Side-chain replacements in a minibinder for a CsoR family transcriptional regulator

The target is a CsoR family transcriptional regulator.

Target sequence: MEPVVEQSGNTEEHEACQRTSHHSEKMKNNLITRLNRIEGQIRGIKGMIDRDVYCDNILNQIAAVQSALNSVGRLLLEGHMKSCVIERIQEGDNEVIDELLKTMNKLMK

Starting binder sequence: GKKERKKERILIIIPRLKELYKNKKKKYYSEYEEAVERNGGKISREEARRLYRNRQRNIEEDYLFWKRVLEELASQ

This is the structural model for those sequences.
Amino acid sequence: MEPVVEQSGNTEEHEACQRTSHHSEKMKNNLITRLNRIEGQIRGIKGMIDRDVYCDNILNQIAAVQSALNSVGRLLLEGHMKSCVIERIQEGDNEVIDELLKTMNKLMK
Amino acid sequence: GKKERKKERILIIIPRLKELYKNKKKKYYSEYEEAVERNGGKISREEARRLYRNRQRNIEEDYLFWKRVLEELASQ
């Protein structure tokens, strides 16, 4: 049995960013800062549940976390387009457009 | 030259993106109509249209965002 799910992150399966990407430190810091904020929001939700806070208030915070994660995904895809997708287009890779549209479809809710 | 070929390859994505979002709007409209019918009319037709219009606006804004990103990349 091989540990194919050992790294549940998508970096190995979606190596375009890992293999060739040199994302700006500004972009990486922005994404990480947003994710750190989301971690705090999730801890806040756990506290609200523990304190039996009224359900509507908890659901509003969950909606805020969902919106924040969508923003992170949008920024990451934008960076992916600017670095990995453009590089593949210049190399004549015709399949990258279909892959890009498939990814955009996954991010649409 | 090379810059012109990049621009051309990027700009051909926009019509495909527009079609993707057009199809998404059609799908959401059909889902709202089915939800009204399945619930035996318990949600009004007016409420269903309001929810559909809010979602349609969000889809249009998302399309315009990505279109602008593509146009900026093509101009570089």

All structures and binding effects described here are computed, not measured.

Q: Is predicted binding preserved, improved, or reduced following Leu73Ser in the binder?

A: Preserved. Leu73, in the binder's second helix, lies against the target's Met81, Lys82 and Ile86. The small, polar serine reaches only Ile86, while the binder's first helix makes new contacts with the target's Ile89 and Gln90, which may compensate. The starting sequence remains the best design so far.

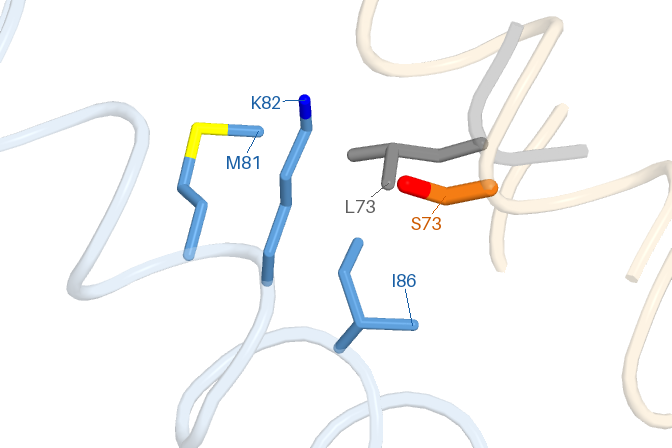
Leu73Ser beside the target's Met81, Lys82 and Ile86, with the old side chain gray, the new one orange and target residues blue. In every panel, a dashed line is a polar contact in that particular model; some don't hold up in repeat predictions, and the text doesn't count them.

Q: Does Arg9Phe sacrifice predicted binding strength?

A: No, predicted strength is preserved. Arg9, in the first helix, rests on the target's Ile89 and hydrogen-bonds to its backbone. Phenylalanine cannot make that bond but keeps the nonpolar contact, and the binder's Arg5 now meets the target's Gln90. The hydrogen bond seems dispensable. The replacement is not kept.

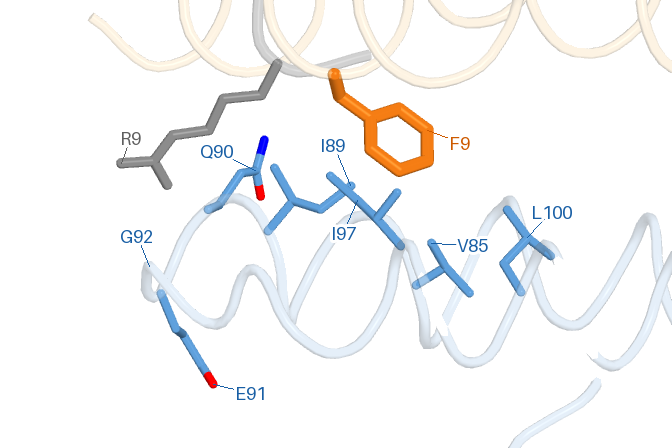
Arg9Phe with the target's Ile89, Gln90 and Ile97.

Q: Good or bad for modelled binding: Leu17Lys + Leu20Phe?

A: Neither good nor bad. In the first helix, Leu17 covers the target's Leu101 and Met104, and Leu20 its Asn105 and Met108. After the change the binder sits differently: Lys17 hydrogen-bonds to the target's Asn105, and Phe20 only grazes its Lys109. The tie therefore says little about how either residue would suit the original arrangement. Neither is kept.

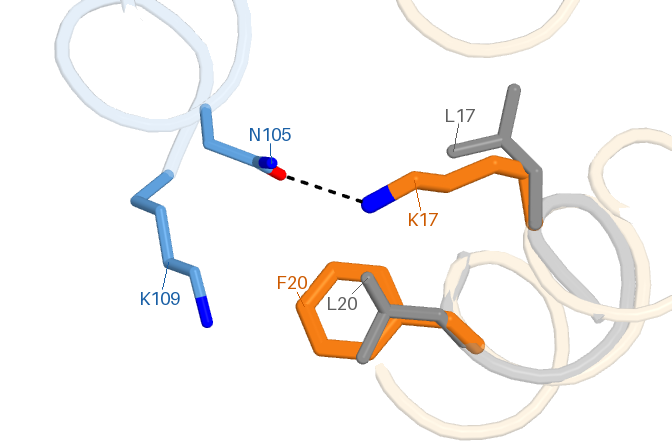
Leu17Lys + Leu20Phe near the target's Asn105 and Lys109, with the old binder laid onto the new pose.

Q: By prediction, is Leu20His affinity-enhancing, affinity-reducing, or affinity-neutral?

A: Affinity-reducing, in the prediction. Leu20 fits against the target's Asn105 and Met108, but with histidine the binder cannot be placed reliably. A flat, polar ring is probably a poor substitute for leucine next to a methionine. Leu20 stays.

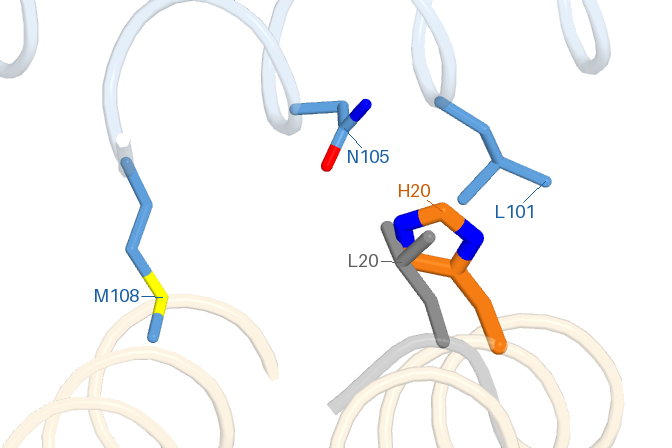
Leu20His with the target's Leu101, Asn105 and Met108.

Q: Following Leu17Pro + Tyr28Trp, is computed binding preserved, improved, or reduced?

A: Greatly reduced. Leu17 normally touches the target's Leu101 and Met104, while Tyr28, further along the first helix, leans on the target's Lys109 and hydrogen-bonds to its backbone. No dependable complex emerges with the pair replaced. Proline tends to break helices, and tryptophan is bulkier and lacks tyrosine's hydroxyl, so either could be responsible. Both are dropped.

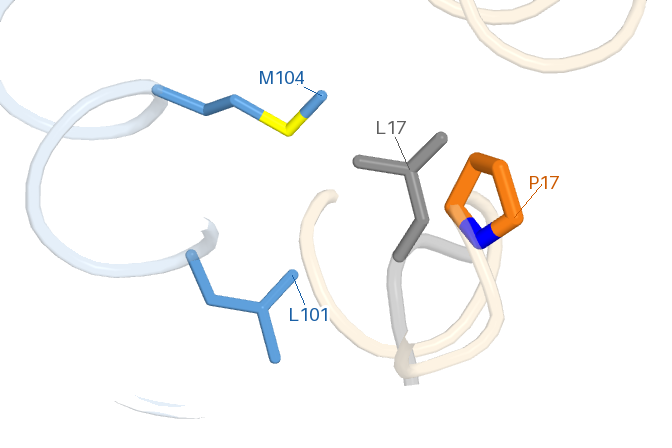
Leu17Pro near the target's Leu101 and Met104, with the variant laid onto the earlier design's pose.

Q: Does Leu20Ile give up any predicted binding strength?

A: No, predicted strength improves greatly. Leu20 contacts the target's Asn105 and Met108, whereas isoleucine contacts Leu101 and Asn105. The binder's Ile13 also reaches Leu101, and its Arg9 gains contact with the target's Ile97 and a hydrogen bond to the backbone of Asp93. The binder's Leu17 lets go of the target's Leu101, and its Trp66 of the target's Glu78.

Isoleucine is as large and as nonpolar as leucine but branches closer to the backbone, so the gain probably comes from shape, which may seat the first helix better. This becomes the best design so far.

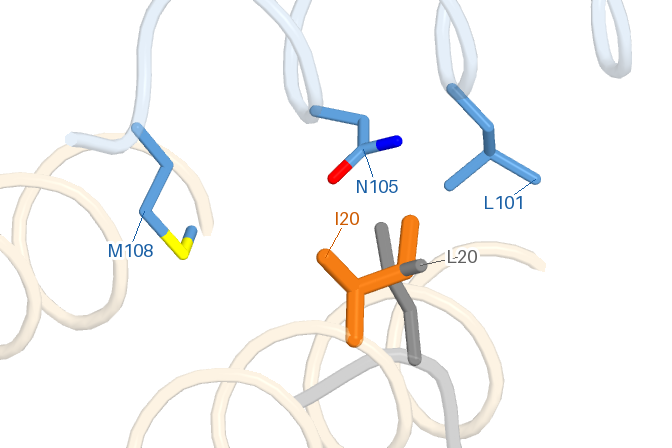
Leu20Ile with the target's Leu101, Asn105 and Met108.

Q: Is Arg55Trp + Phe65Tyr expected to be good or bad for binding?

A: Very bad. Both positions are in the second helix, where Arg55 just brushes the target's Lys109 and Phe65 lies across its Arg74 and Glu78. The new design has no trustworthy placement on the target. Tryptophan swaps a flexible, charged chain for a large ring and tyrosine adds a hydroxyl at the interface, but their effects cannot be separated. Neither is carried forward.

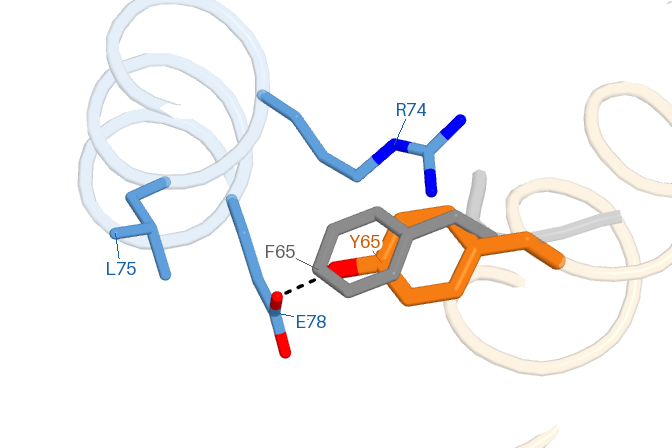
Phe65Tyr with the target's Arg74, Leu75 and Glu78.

Q: Categorise the predicted effect of Phe65His: affinity-enhancing, affinity-reducing, or affinity-neutral?

A: Strongly affinity-reducing. Phenylalanine touches the target's Arg74 and Glu78, while the smaller histidine holds only Arg74. Far from this site, the binder's Arg9 loses the target's Asp93 and Ile97, and its Lys24 loses a hydrogen bond to the backbone of the target's Asn105, although Leu17 and Trp66 regain their earlier contacts. In these surroundings, histidine appears to give up nonpolar contact without earning a hydrogen bond. It is not adopted.

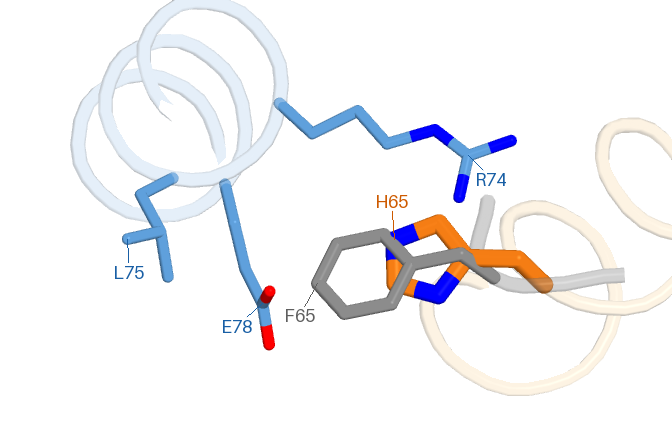
Phe65His with the target's Arg74, Leu75 and Glu78.

Q: Is predicted binding preserved, improved, or reduced with Arg16Ala + Asn58His?

A: Preserved. Arg16, in the first helix, forms a salt bridge with the target's Asp98 and touches Leu101; alanine keeps only the Leu101 contact. In the second helix, Asn58 skims the target's Asn70 and Arg74, and histidine is just as loosely engaged, near Arg74 and Lys109. The salt bridge looks nonessential, perhaps because water competes for exposed charges. The pair is not kept.

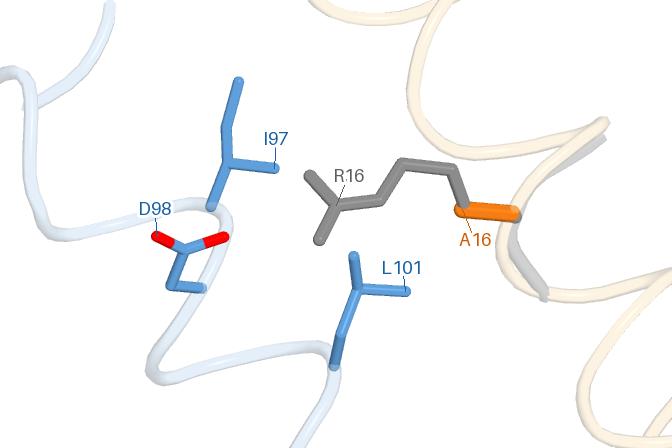
Arg16Ala with the target's Ile97, Asp98 and Leu101.

Q: Does Leu17Lys + Ile59Glu sacrifice modelled binding strength?

A: Yes, a great deal of it. Leu17 sits against the target's Met104, and Ile59, in the second helix, against its Met108 and Lys109. With both charged, the binder finds no convincing position. Burying charges against methionines is likely to be costly. Lys17 was tolerated earlier, but alongside Phe20 and in another orientation, so the blame cannot be assigned to either replacement. Both are discarded.

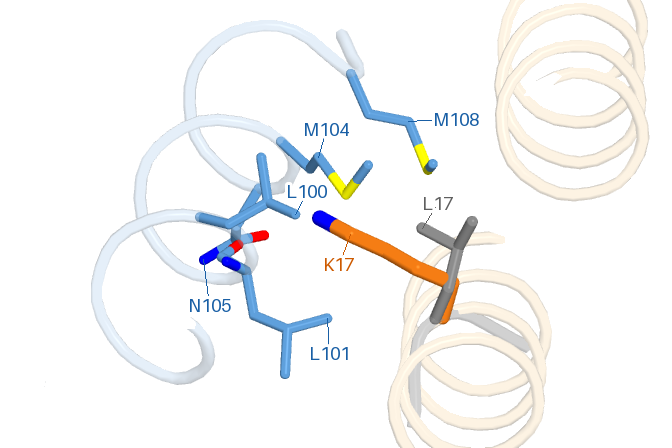
Leu17Lys near the target's Leu101, Met104 and Met108, with the variant laid onto the earlier design's pose.

Q: Good or bad for predicted binding: Ile20Ala + Tyr63Gln?

A: Very bad. Ile20 fills the space by the target's Leu101 and Asn105, while Tyr63, in the second helix, has only a glancing contact with the target's Met108. The altered binder cannot be positioned with confidence. Alanine probably leaves a gap, in keeping with the sensitivity of position 20, but losing the tyrosine ring could also disturb the binder's own fold. Ile20 and Tyr63 stay.

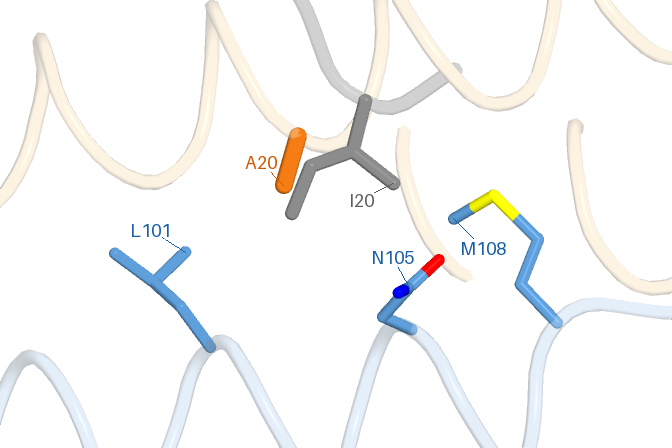
Ile20Ala near the target's Leu101, Asn105 and Met108, with the variant laid onto the earlier design's pose.

Q: Is Asp62Ser + Phe65His computed to be affinity-enhancing, affinity-reducing, or affinity-neutral?

A: Affinity-enhancing. Asp62, in the second helix, has a salt bridge to the target's Arg74 and touches Met108; serine makes a hydrogen bond to Arg74 instead. His65 keeps phenylalanine's contact with Arg74 and now hydrogen-bonds to the target's Glu78. The binder's Asn58 also engages the target's Asn70 and Arg74, and its Ile13 reaches the target's Leu100.

His65 alone was strongly unfavorable in the same background, so Ser62 changes its effect, perhaps by letting the polar groups around Arg74 rearrange. Ser62 alone is untested. Both join Ile20 in the best design so far.

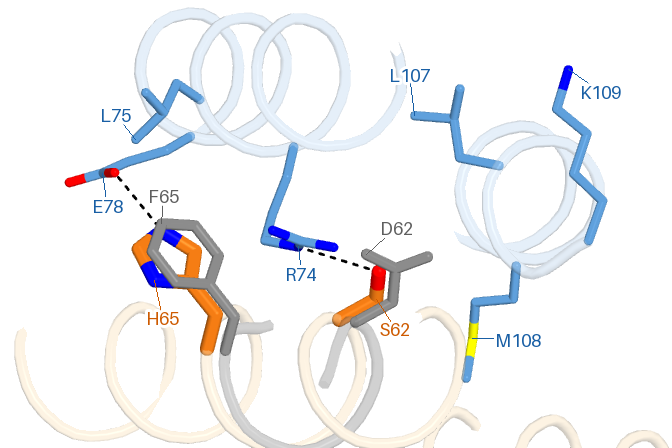
Asp62Ser + Phe65His with the target's Arg74, Glu78 and Met108.

Q: Is binding expected to be preserved, improved, or reduced after Lys6Arg + Ile13Tyr?

A: Greatly reduced. Early in the first helix, arginine keeps Lys6's contact with the target's Gln90. Ile13 nestles among the target's Ile97, Leu100 and Leu101, and tyrosine misses Leu100. The binder's Arg9, Ile12 and Tyr21 also lose contacts, although Ile10 and Ser62 gain some. A large ring with a hydroxyl may fit this aliphatic patch poorly, but tyrosine is not tested alone. Neither replacement is kept.

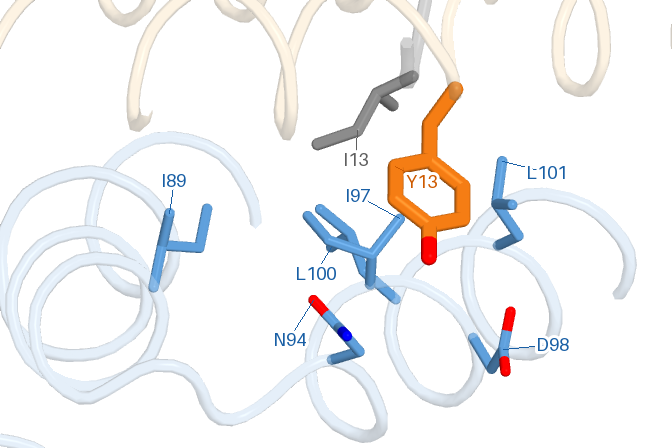
Lys6Arg's companion replacement, Ile13Tyr, with the target's Ile97, Leu100 and Leu101.

Q: Does Glu47Gln cost any predicted binding strength?

A: No, it is preserved. Position 47, in the second helix, has no lasting contact with the target as either residue, so removing its charge plausibly matters little. The binder's Ile13 slips off the target's Leu100 without evident cost. Glu47 stays.

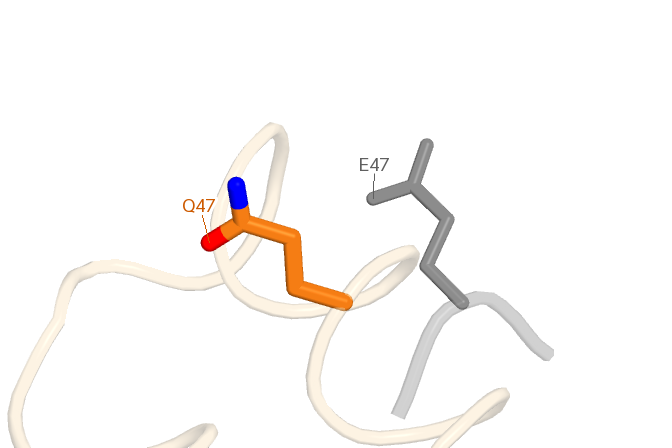
Glu47Gln, with the old binder laid onto the new pose and no target residue close enough to draw.

Q: Good or bad for computed binding: Glu60Lys?

A: Neither. This reverses a charge in the second helix, but neither glutamate nor lysine engages the target steadily. Both suit a helix exposed to water, which may explain the indifference. The best design so far is unchanged.

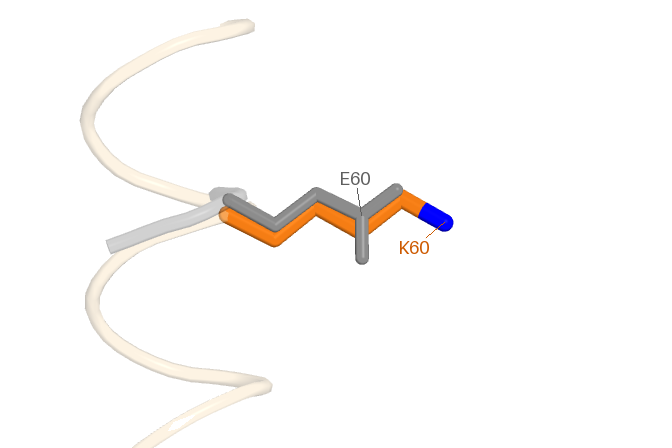
Glu60Lys, with no target residue close enough to draw.

Q: Categorise Arg50Asn by predicted effect: affinity-enhancing, affinity-reducing, or affinity-neutral?

A: Affinity-neutral. This second-helix position stays clear of the target whether it holds the long, charged arginine or the short, neutral asparagine. Again the binder's Ile13 loses the target's Leu100, suggesting that this contact is marginal. Arg50 is retained.

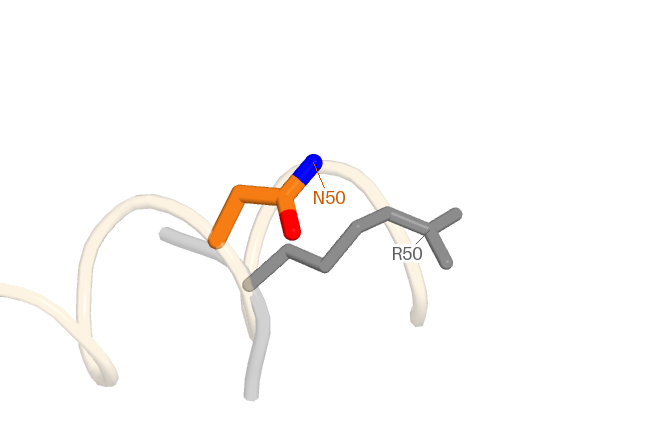
Arg50Asn, with no target residue near enough to be shown.

Q: Is modelled binding preserved, improved, or reduced following Arg9Gly?

A: Preserved. Arg9 hydrogen-bonds to the target's backbone at Ile89 and Asp93 and lies against Ile89 and Ile97; glycine hardly reaches the target. The binder's Lys2 and Arg5 pick up the target's Gln90, and Lys6 its Ile86, perhaps making up the difference, though Ile13 and Leu73 each shed a contact. As with phenylalanine, arginine appears replaceable here. Glycine is not adopted.

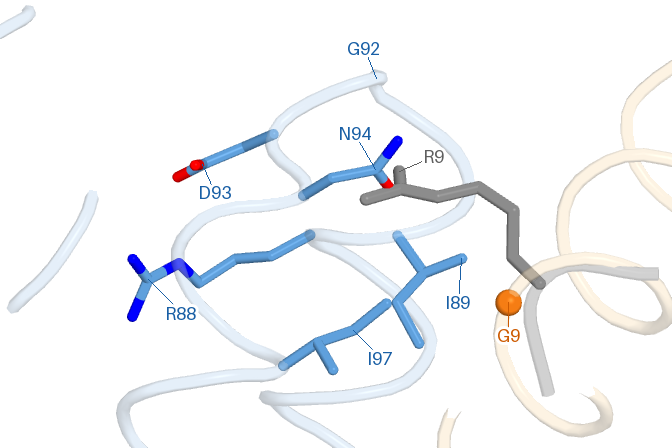
Arg9Gly with the target's Ile89, Asp93 and Ile97.

Q: Is predicted binding strength sacrificed by Ile59Val?

A: No, it holds steady. Valine is slightly shorter than isoleucine but still branched and nonpolar, and it keeps the contact with the target's Met108. The extra carbon seems unnecessary. With no gain, Ile59 stays.

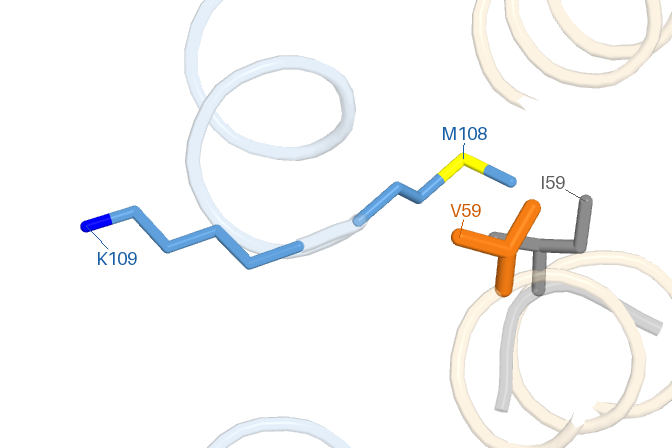
Ile59Val with the target's Met108 and Lys109.

Q: Good or bad for expected binding: Arg9Trp + Ile13Gln?

A: Bad. Tryptophan touches the target's Ile89, Asn94 and Ile97 but lacks arginine's hydrogen bonds to the backbone. Glutamine keeps Ile13's contact with the target's Ile97 and loses Leu100 and Leu101. The binder's Lys6, Ile10 and Ile12 also lose contacts, while Leu17 and Ser62 gain some. Since position 9 tolerated phenylalanine and glycine, a polar amide among the target's aliphatic residues is the likelier cause, though this remains an inference. The pair is dropped.

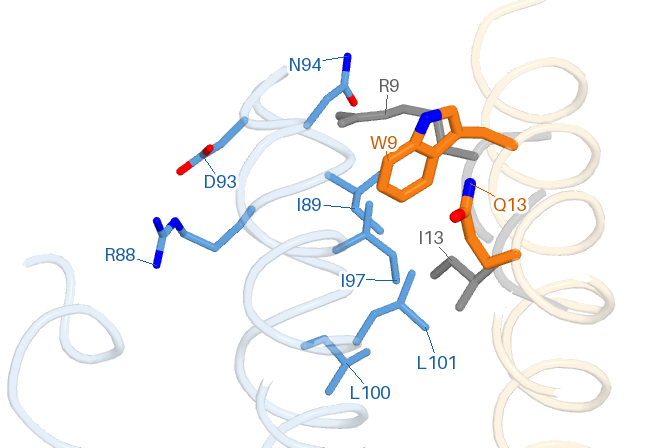
Arg9Trp + Ile13Gln with the target's Ile89, Asn94, Ile97, Leu100 and Leu101.

The best design overall carries Leu20Ile + Asp62Ser + Phe65His. It is predicted to bind far better than the starting design, with a confidently modelled interface.

Final binder sequence: GKKERKKERILIIIPRLKEIYKNKKKKYYSEYEEAVERNGGKISREEARRLYRNRQRNIEESYLHWKRVLEELASQ

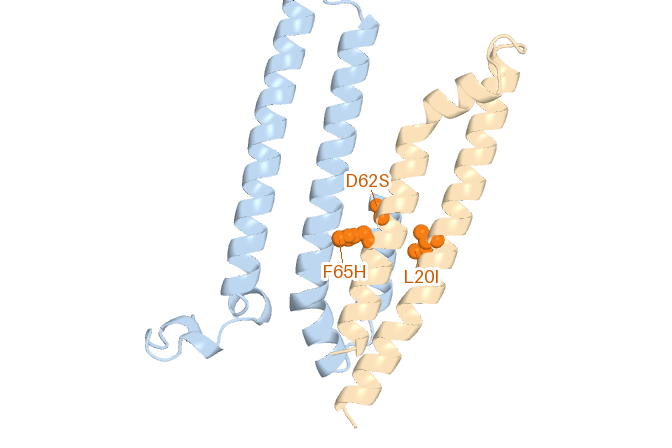
The final complex, with the target pale blue, the binder pale orange and the side chains that differ from the start as orange spheres.

The predictions favor aliphatic side chains on the binder's first helix: Ile13 against the target's Ile97, Leu100 and Leu101, Leu17 against Met104, and above all Ile20 against Leu101 and Asn105. On the second helix, isoleucine or valine at position 59 serves the target's Met108. The binder's Trp66, Val69 and Leu70 gather around the target's Met81, and its Lys24 hydrogen-bonds to the target's Asn105 and the backbone of Met108, though none of these binder residues is tested by replacement.

Around the target's Arg74 and Glu78, the predictions favor hydrogen-bonding partners, Ser62 and His65 together, and disfavor His65 while Asp62 remains. Binder positions 9, 47, 50, 60 and 73 tolerate the single replacements tried, and the salt bridge from Arg16 appears optional. The models argue against histidine at position 20 and, less certainly because these come in pairs, against alanine at 20, tyrosine or glutamine at 13, proline at 17, and charges at both 17 and 59.